# A nanobody against a DNA-binding protein, one change at a time

The nanobody covered a largely helical surface of its target, a DNA-binding protein or one domain of it. That surface mixed aromatic rings and small nonpolar side chains with charged residues of both signs.

Target sequence: MNNVKSYSPREQDYIRRVAGKVPADVMAAALGRTRNSLVNWANRHGISLRVPYGILKKHWPEYAEKMTKGGRNGAKER

Starting nanobody: QVQLVESGGGLVQAGGSLRLSCAASGSTFRIVYMGWYRQAPGKQRELVAAILTPGITLYGDFVKGRFTISRGNAKNTVYLQMNSLSVEDTAVYYCAAITASRSGSLKLYWGQGTQVTVSS

Structure prediction before any mutation:
Amino acid sequence: MNNVKSYSPREQDYIRRVAGKVPADVMAAALGRTRNSLVNWANRHGISLRVPYGILKKHWPEYAEKMTKGGRNGAKER
Amino acid sequence: QVQLVESGGGLVQAGGSLRLSCAASGSTFRIVYMGWYRQAPGKQRELVAAILTPGITLYGDFVKGRFTISRGNAKNTVYLQMNSLSVEDTAVYYCAAITASRSGSLKLYWGQGTQVTVSS
């Protein structure tokens, strides 16, 4: 879709620091990347982007509400 | 509906400092990200600094500790303190904000930009 660039060391460090704490959509938007590009990169590097429900409920209520209503198994899809 | 107003740009000598500010107004959804991007002629827009929920800060590699992003006491205001400026920092600096709707949909807003010019 857009010009695909490799992830810089700074971007990689950011992803590793915040994986599991920030929803993938938000991480991708903050980096100027698509969600799919971020997910593919994380999968190739063995990094889970899943955010535990407790963290979503506390810091990301918009995503916690969506997850509760849309079913829990969405995050298991790879 | 979100309006971003930047201020603080201008002309400064190399080695000098500037402080940019950005205030967001008109948002009905939670702002989960505020930050600064810059674009020099002929280059792509690049991240300078950002704060995202729950308080995580990001900096572009070129910042190398020279810039600091912070929140103001006023809600939805961020500042960028830029020290040790060099000619390579000359660019239009844009404020950006991301809102999250109740459904989790994200929307990105941009300011009009403020020029920073560093003379040697």
């Amino acid at each position: 879709m857009n010009n695909v660039k490799s992830y810089s060391p700074r971007e990689q460090d950011y992803i590793r620091r915040v994986a599991g704490k920030v929803p993938a959509d938000v991480m991708a938007a903050a980096l100027g990347r698509t969600r799919n590009s971020l997910v593919n990169w994380a999968n190739r590097h063995g990094i889970s982007l899943r955010v535990p429900y407790g963290i979503l409920k506390k810091h990301w209520p918009e995503y916690a509400e969506k997850m509760t209503k849309g079913g829990r198994n969405g995050a298991k899809e790879r | 509906q979100v309006q971003l107003v930047e201020s603080g740009g201008g002309l400064v000598q190399a080695g000098g400092s500037l402080r940019l500010s950005c205030a967001a107004s008109g948002s009905t959804f939670r702002i989960v990200y505020m930050g600064w991007y810059r674009q020099a002629p002929g280059k792509q827009r690049e991240l300078v600094a950002a704060i995202l929920t729950p308080g995580i800060t990001l900096y572009g590699d070129f910042v190398k500790g020279r810039f600091t992003i912070s929140r103001g006491n006023a809600k939805n205001t961020v500042y960028l303190q830029m020290n040790s400026l060099s000619v390579e920092d000359t660019a239009v600096y844009y404020c950006a904000a991301i809102t999250a709707s109740r459904s989790g949909s994200l929307k990105l807003y941009w300011g009009q930009g403020t020029q920073v010019t560093v003379s040697s």

All structures and binding outcomes here were computed, and none was measured. A script chose the changes, and each trial was built on and compared with the best design so far, called the template. Numbering is sequential along each chain rather than by an antibody scheme, and CDR1 to CDR3 are the binder's variable loops.

## Trial 1: alanine 100 to lysine, glycine 104 to methionine

In CDR3, Ala100 rested against target Glu62, and the Gly104 backbone hydrogen-bonded to target Tyr63. The pair was predicted to leave binding about unchanged, so the template stayed. Both new side chains lay against target Glu62 and Tyr63, and binder Val32 reached target Val26, but losing the hydrogen bond may have offset this packing.

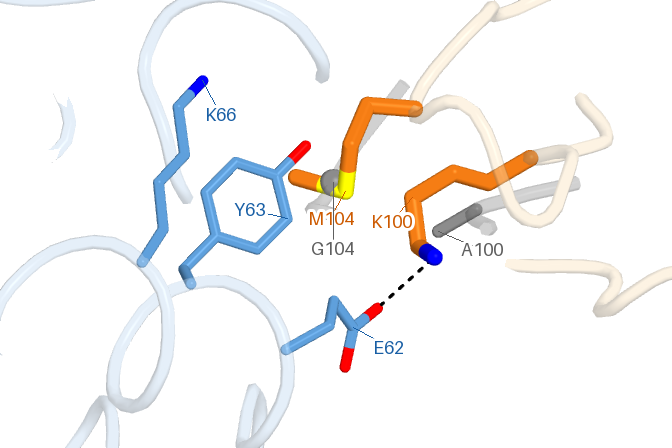
Alanine 100 to lysine and glycine 104 to methionine, with old side chains gray, new ones orange, and target Glu62, Tyr63 and Lys66 blue. These views use one predicted model apiece and draw its polar contacts as dashes; a bond that most other predictions lack is treated as absent in the text.

## Trial 2: arginine 30 to tryptophan, serine 103 to glutamine

Arg30 in CDR1 formed a salt bridge with target Glu62 and a hydrogen bond to the backbone of target His59. Ser103 in CDR3 grazed target Glu62 and Lys66. Judged against the template, the changes diminished predicted binding. The variant could not be placed reliably, and losing arginine's polar bonds was a plausible cause.

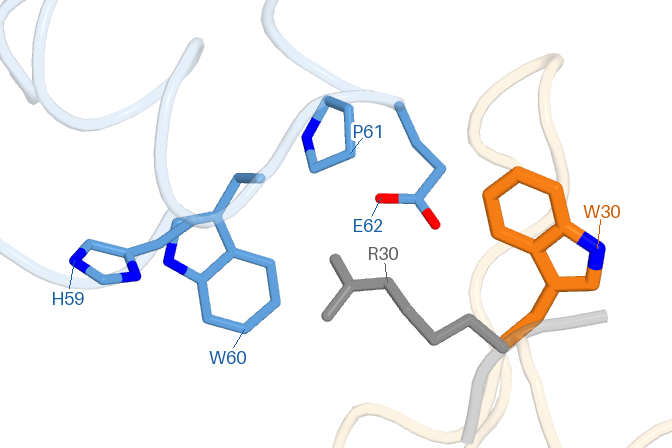
Arginine 30 to tryptophan, laid onto the earlier design's pose, with target His59, Trp60, Pro61 and Glu62.

## Trial 3: threonine 28 to isoleucine, proline 54 to glycine

Thr28 in CDR1 had no lasting target contact, while Pro54 in CDR2 leaned on target His59. Computed binding was weaker, with no dependable bound arrangement. Flexible glycine may have loosened a loop that proline held rigid, although this trial could not separate the changes.

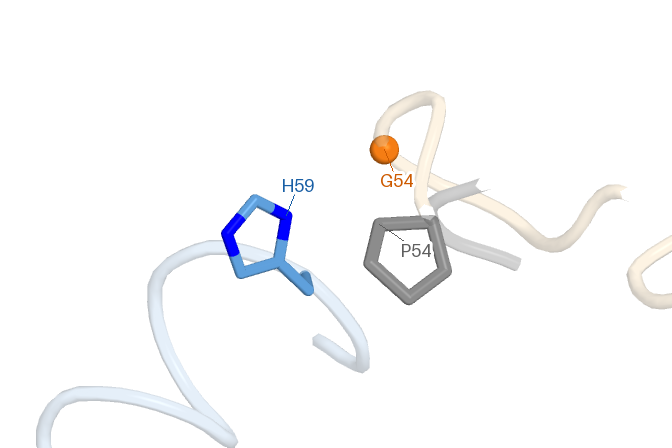
Proline 54 to glycine, with target His59.

## Trial 4: glycine 104 to threonine

Binder Gly104 offered only its backbone hydrogen bond to target Tyr63. Threonine was predicted to enhance affinity and entered the template. It nestled against target Glu62, Tyr63 and Lys66 and hydrogen-bonded to that lysine, while binder Ala100 eased off target Glu62. Threonine's methyl and hydroxyl groups probably suited this partly aromatic, partly charged patch.

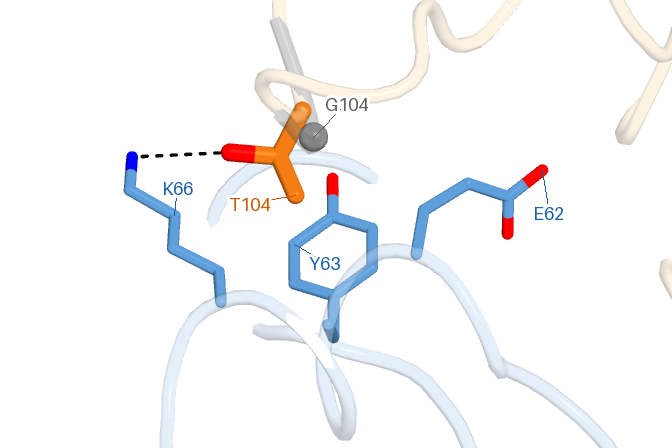
Glycine 104 to threonine, with target Glu62, Tyr63 and Lys66.

## Trial 5: serine 103 to glycine

Binder Ser103 only brushed target Lys66. The model estimated that glycine diminished binding. The same faint touch remained, so the contacts did not explain the loss.

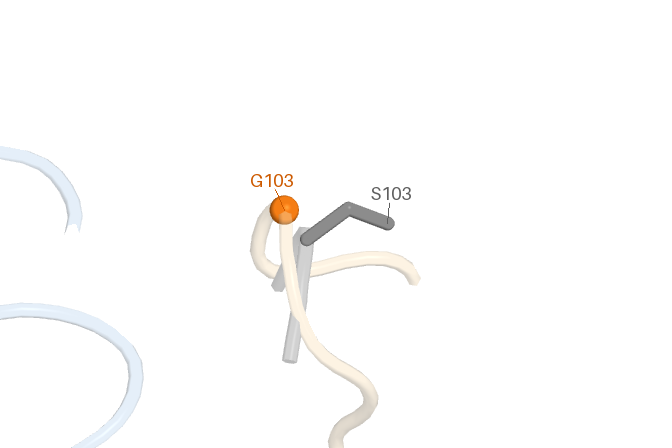
Serine 103 to glycine, with no target residue near enough to draw.

## Trial 6: valine 32 to isoleucine

Val32 in CDR1 sat against target Trp60. With isoleucine, the modelled complex seemed more loosely bound. Isoleucine met the same ring and found no new partner, so perhaps its extra carbon fitted awkwardly.

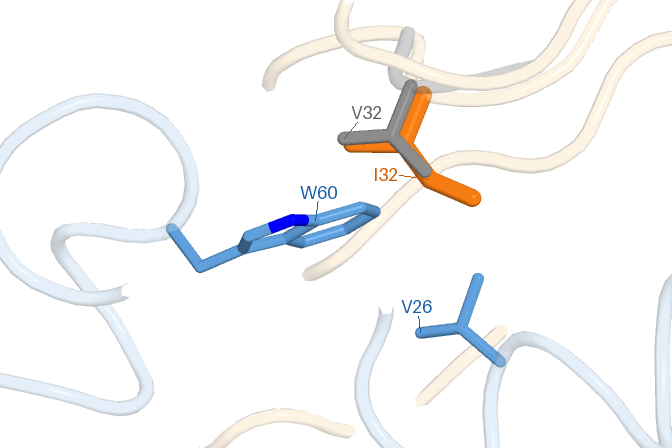
Valine 32 to isoleucine, with target Val26 and Trp60.

## Trial 7: serine 103 to glycine, threonine 104 to glycine

Binder Ser103 skimmed target Lys66, while binder Thr104 engaged target Glu62, Tyr63 and Lys66. The glycines were predicted to make a poorer binder. Both formed backbone hydrogen bonds with target Glu62, Gly104 regained its bond to target Tyr63, and binder Ala100 settled back onto target Glu62. These gains apparently did not repay the lost threonine and a floppier loop.

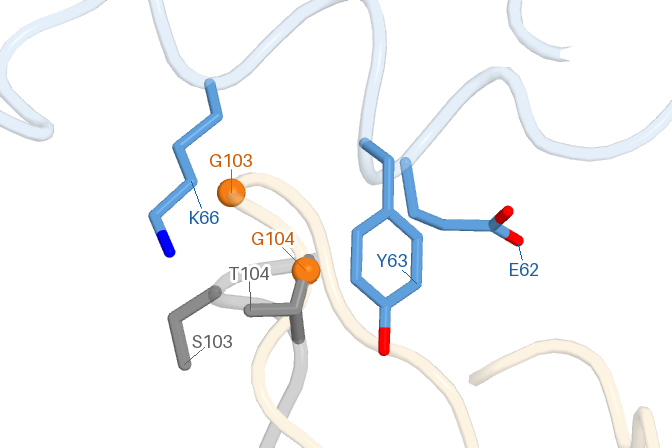
Serine 103 and threonine 104 to glycine, with target Glu62, Tyr63 and Lys66.

## Trial 8: arginine 30 to tryptophan

Binder Arg30 still held target Glu62 and the backbone of target His59. Judged against the template, tryptophan greatly diminished predicted binding. No reliable placement emerged. Made alone, this change implicated the arginine, probably because a neutral, bulky ring cannot replace its salt bridge.

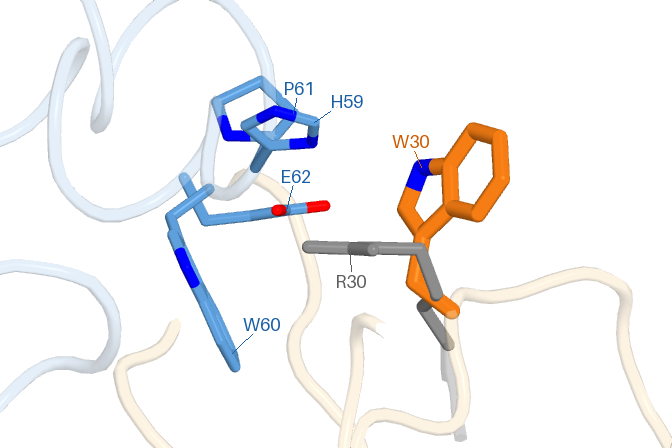
Arginine 30 to tryptophan, with target His59, Trp60, Pro61 and Glu62.

## Trial 9: proline 54 to glycine, threonine 104 to glycine

Binder Pro54 touched target His59, and binder Thr104 covered target Glu62, Tyr63 and Lys66. Computed binding was far weaker, and the binder's position became uncertain. Reverting the threonine alone would merely have restored the starting design, so the larger drop suggested that proline mattered too.

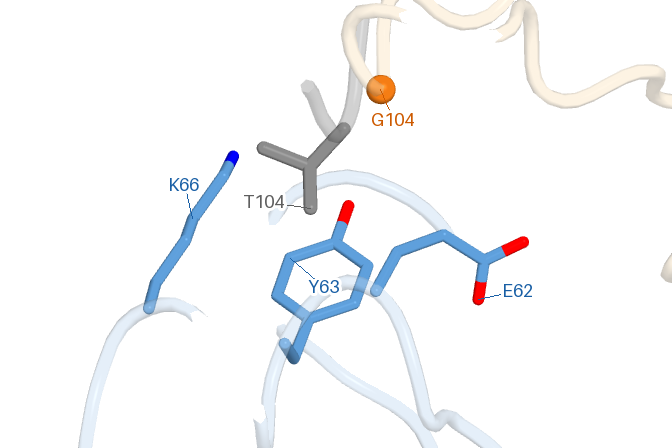
Threonine 104 to glycine, with target Glu62, Tyr63 and Lys66.

## Trial 10: alanine 100 to valine, serine 103 to glycine

Binder Ala100 and Ser103 made only glancing contact with target Glu62 and Lys66, respectively. The pair was modelled as affinity-enhancing, and both changes joined the template. Valine pressed against target Glu62 and Tyr63, while glycine stayed peripheral. Because the glycine alone had hurt in trial 5, the gain probably came from valine filling space beyond alanine's reach.

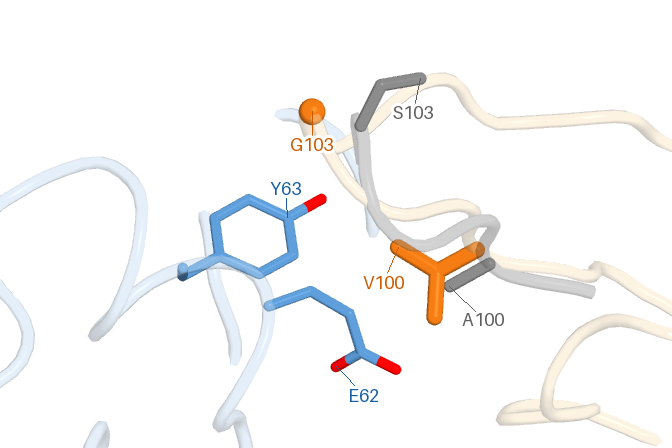
Alanine 100 to valine and serine 103 to glycine, with target Glu62 and Tyr63.

## Trial 11: threonine 53 to valine

Thr53 in CDR2 lay against target Trp60. The model estimated that valine left binding about the same, and threonine stayed. Valine touched target His59 and Trp60, while binder Asp61 lost its salt bridge to target Arg10. The two side chains' shared shape may have mattered more than the hydroxyl.

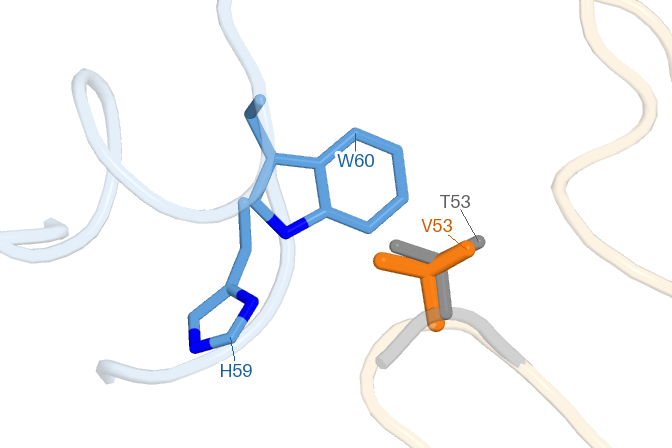
Threonine 53 to valine, with target His59 and Trp60.

## Trial 12: tyrosine 33 to asparagine

Tyr33 in CDR1 covered target Ala30. With asparagine, the predicted complex seemed more loosely bound. The new residue scarcely reached that alanine, and binder Leu52 shifted from target Val22 to Ala30. A short polar side chain probably shielded this nonpolar spot less well than a ring.

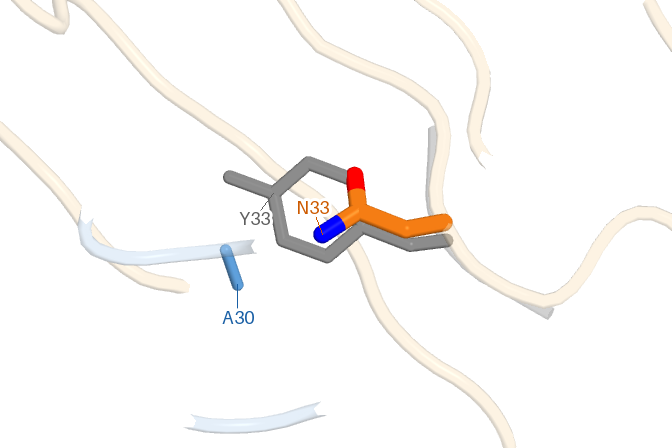
Tyrosine 33 to asparagine, with target Ala30.

## Trial 13: leucine 58 to aspartate

Leu58 in CDR2 rested on target Tyr14. Aspartate was predicted to make a better binder and was carried forward. It kept the tyrosine contact and formed a salt bridge with target Arg10. In the binder's framework, Asp61 lost its own bridge to that arginine, and Tyr37 lost its hydrogen bond to the backbone of target Ala30. Position 58 may have been the better place from which to meet the positive charge.

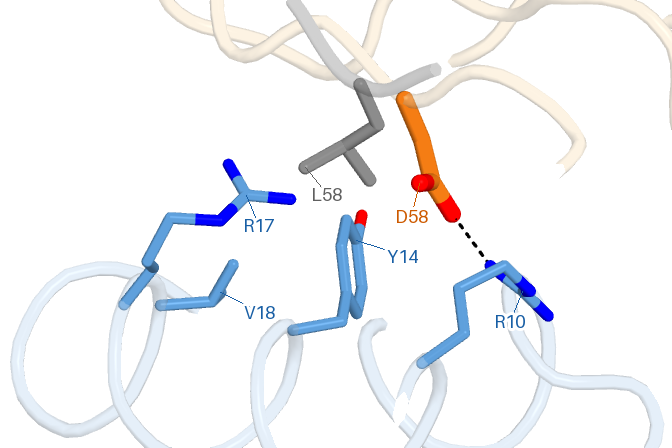
Leucine 58 to aspartate, with target Arg10, Tyr14, Arg17 and Val18.

## Trial 14: proline 54 to phenylalanine, aspartate 58 to leucine

Binder Pro54 met target His59, and binder Asp58 engaged target Arg10 and Tyr14. Compared with the template, the pair sharply diminished expected binding. No trustworthy pose was found. Leucine could not keep the salt bridge, but that reversion only undid trial 13, so phenylalanine probably added to the damage.

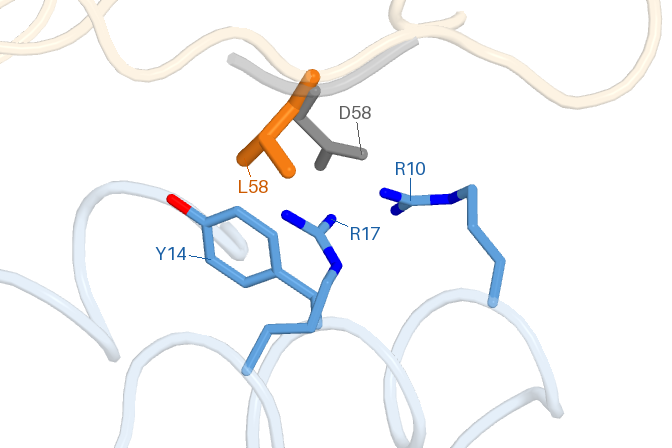
Aspartate 58 to leucine, laid onto the earlier design's pose, with target Arg10, Tyr14 and Arg17.

## Trial 15: proline 54 to alanine, aspartate 58 to phenylalanine

Again, binder Pro54 began against target His59, and binder Asp58 against target Arg10 and Tyr14. Computed binding was much weaker. Alanine kept the histidine contact, phenylalanine lay on target Tyr14 and Arg17, and the framework bonds lost in trial 13 returned. Losing aspartate's charge, proline's rigidity or both may have outweighed these contacts.

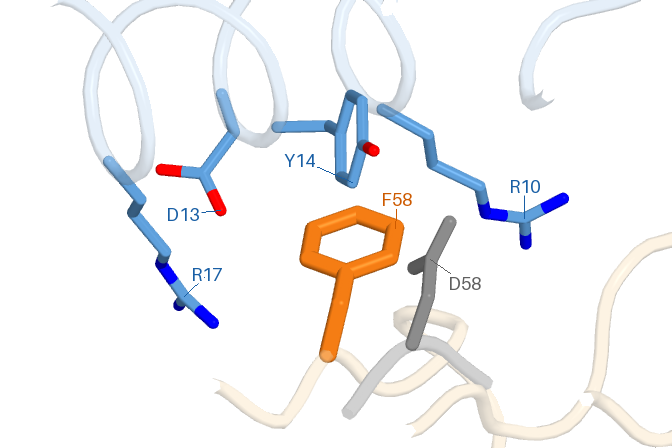
Aspartate 58 to phenylalanine, with target Arg10, Asp13, Tyr14 and Arg17.

## Trial 16: arginine 102 to lysine

Arg102 in CDR3 hardly touched target Glu62. Lysine was predicted to be roughly affinity-neutral and was not kept. It preserved both the positive charge and the marginal contact, which likely explained the result.

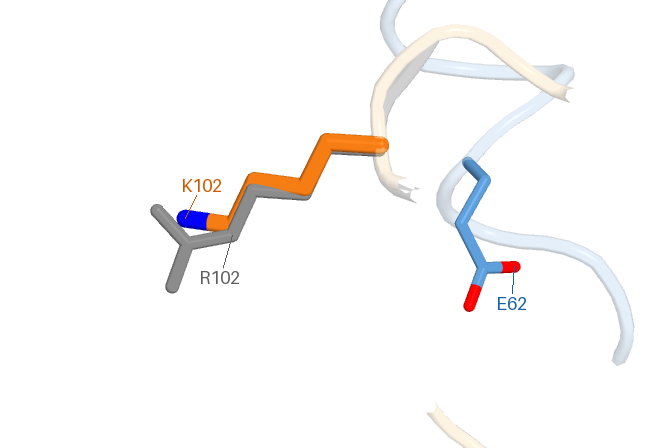
Arginine 102 to lysine, with target Glu62.

## The final design

The best design came from trial 13 and was predicted to bind far better than the start, with a confidently modelled interface. It carried leucine 58 to aspartate, alanine 100 to valine, serine 103 to glycine and glycine 104 to threonine.

Final nanobody: QVQLVESGGGLVQAGGSLRLSCAASGSTFRIVYMGWYRQAPGKQRELVAAILTPGITDYGDFVKGRFTISRGNAKNTVYLQMNSLSVEDTAVYYCAAITVSRGTSLKLYWGQGTQVTVSS

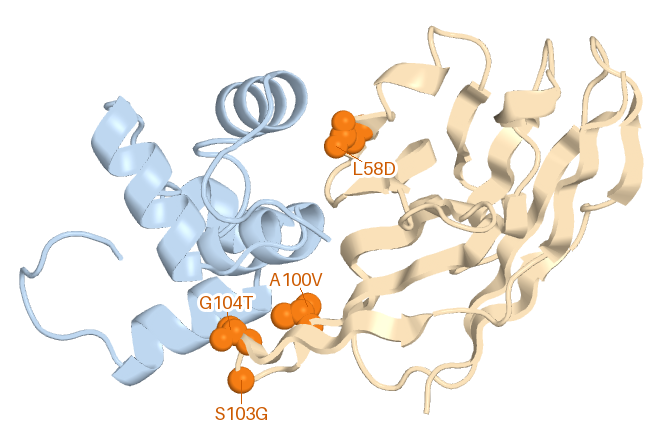
The whole final complex, with the target pale blue, the binder pale orange and side chains that differ from the start as orange spheres.

## What this target wants from a binder

The predictions favored complementary charges, with binder Arg30 facing target Glu62 and binder Asp58 facing target Arg10. Over target Glu62 and Tyr63, they favored compact, branched CDR3 residues: Val100, and Thr104 with its additional hydrogen bond to target Lys66. They also favored keeping binder Val32 on target Trp60, the ring of binder Tyr33 on target Ala30, and probably binder Pro54 on target His59, since every variant lacking that proline fared worse.

Conservative swaps at binder positions 53 and 102 were tolerated, while long side chains placed together at 100 and 104 brought no predicted gain. The predictions argued against tryptophan at 30, isoleucine at 32, asparagine at 33, a return to glycine at 104, and glycine at 103 on its own.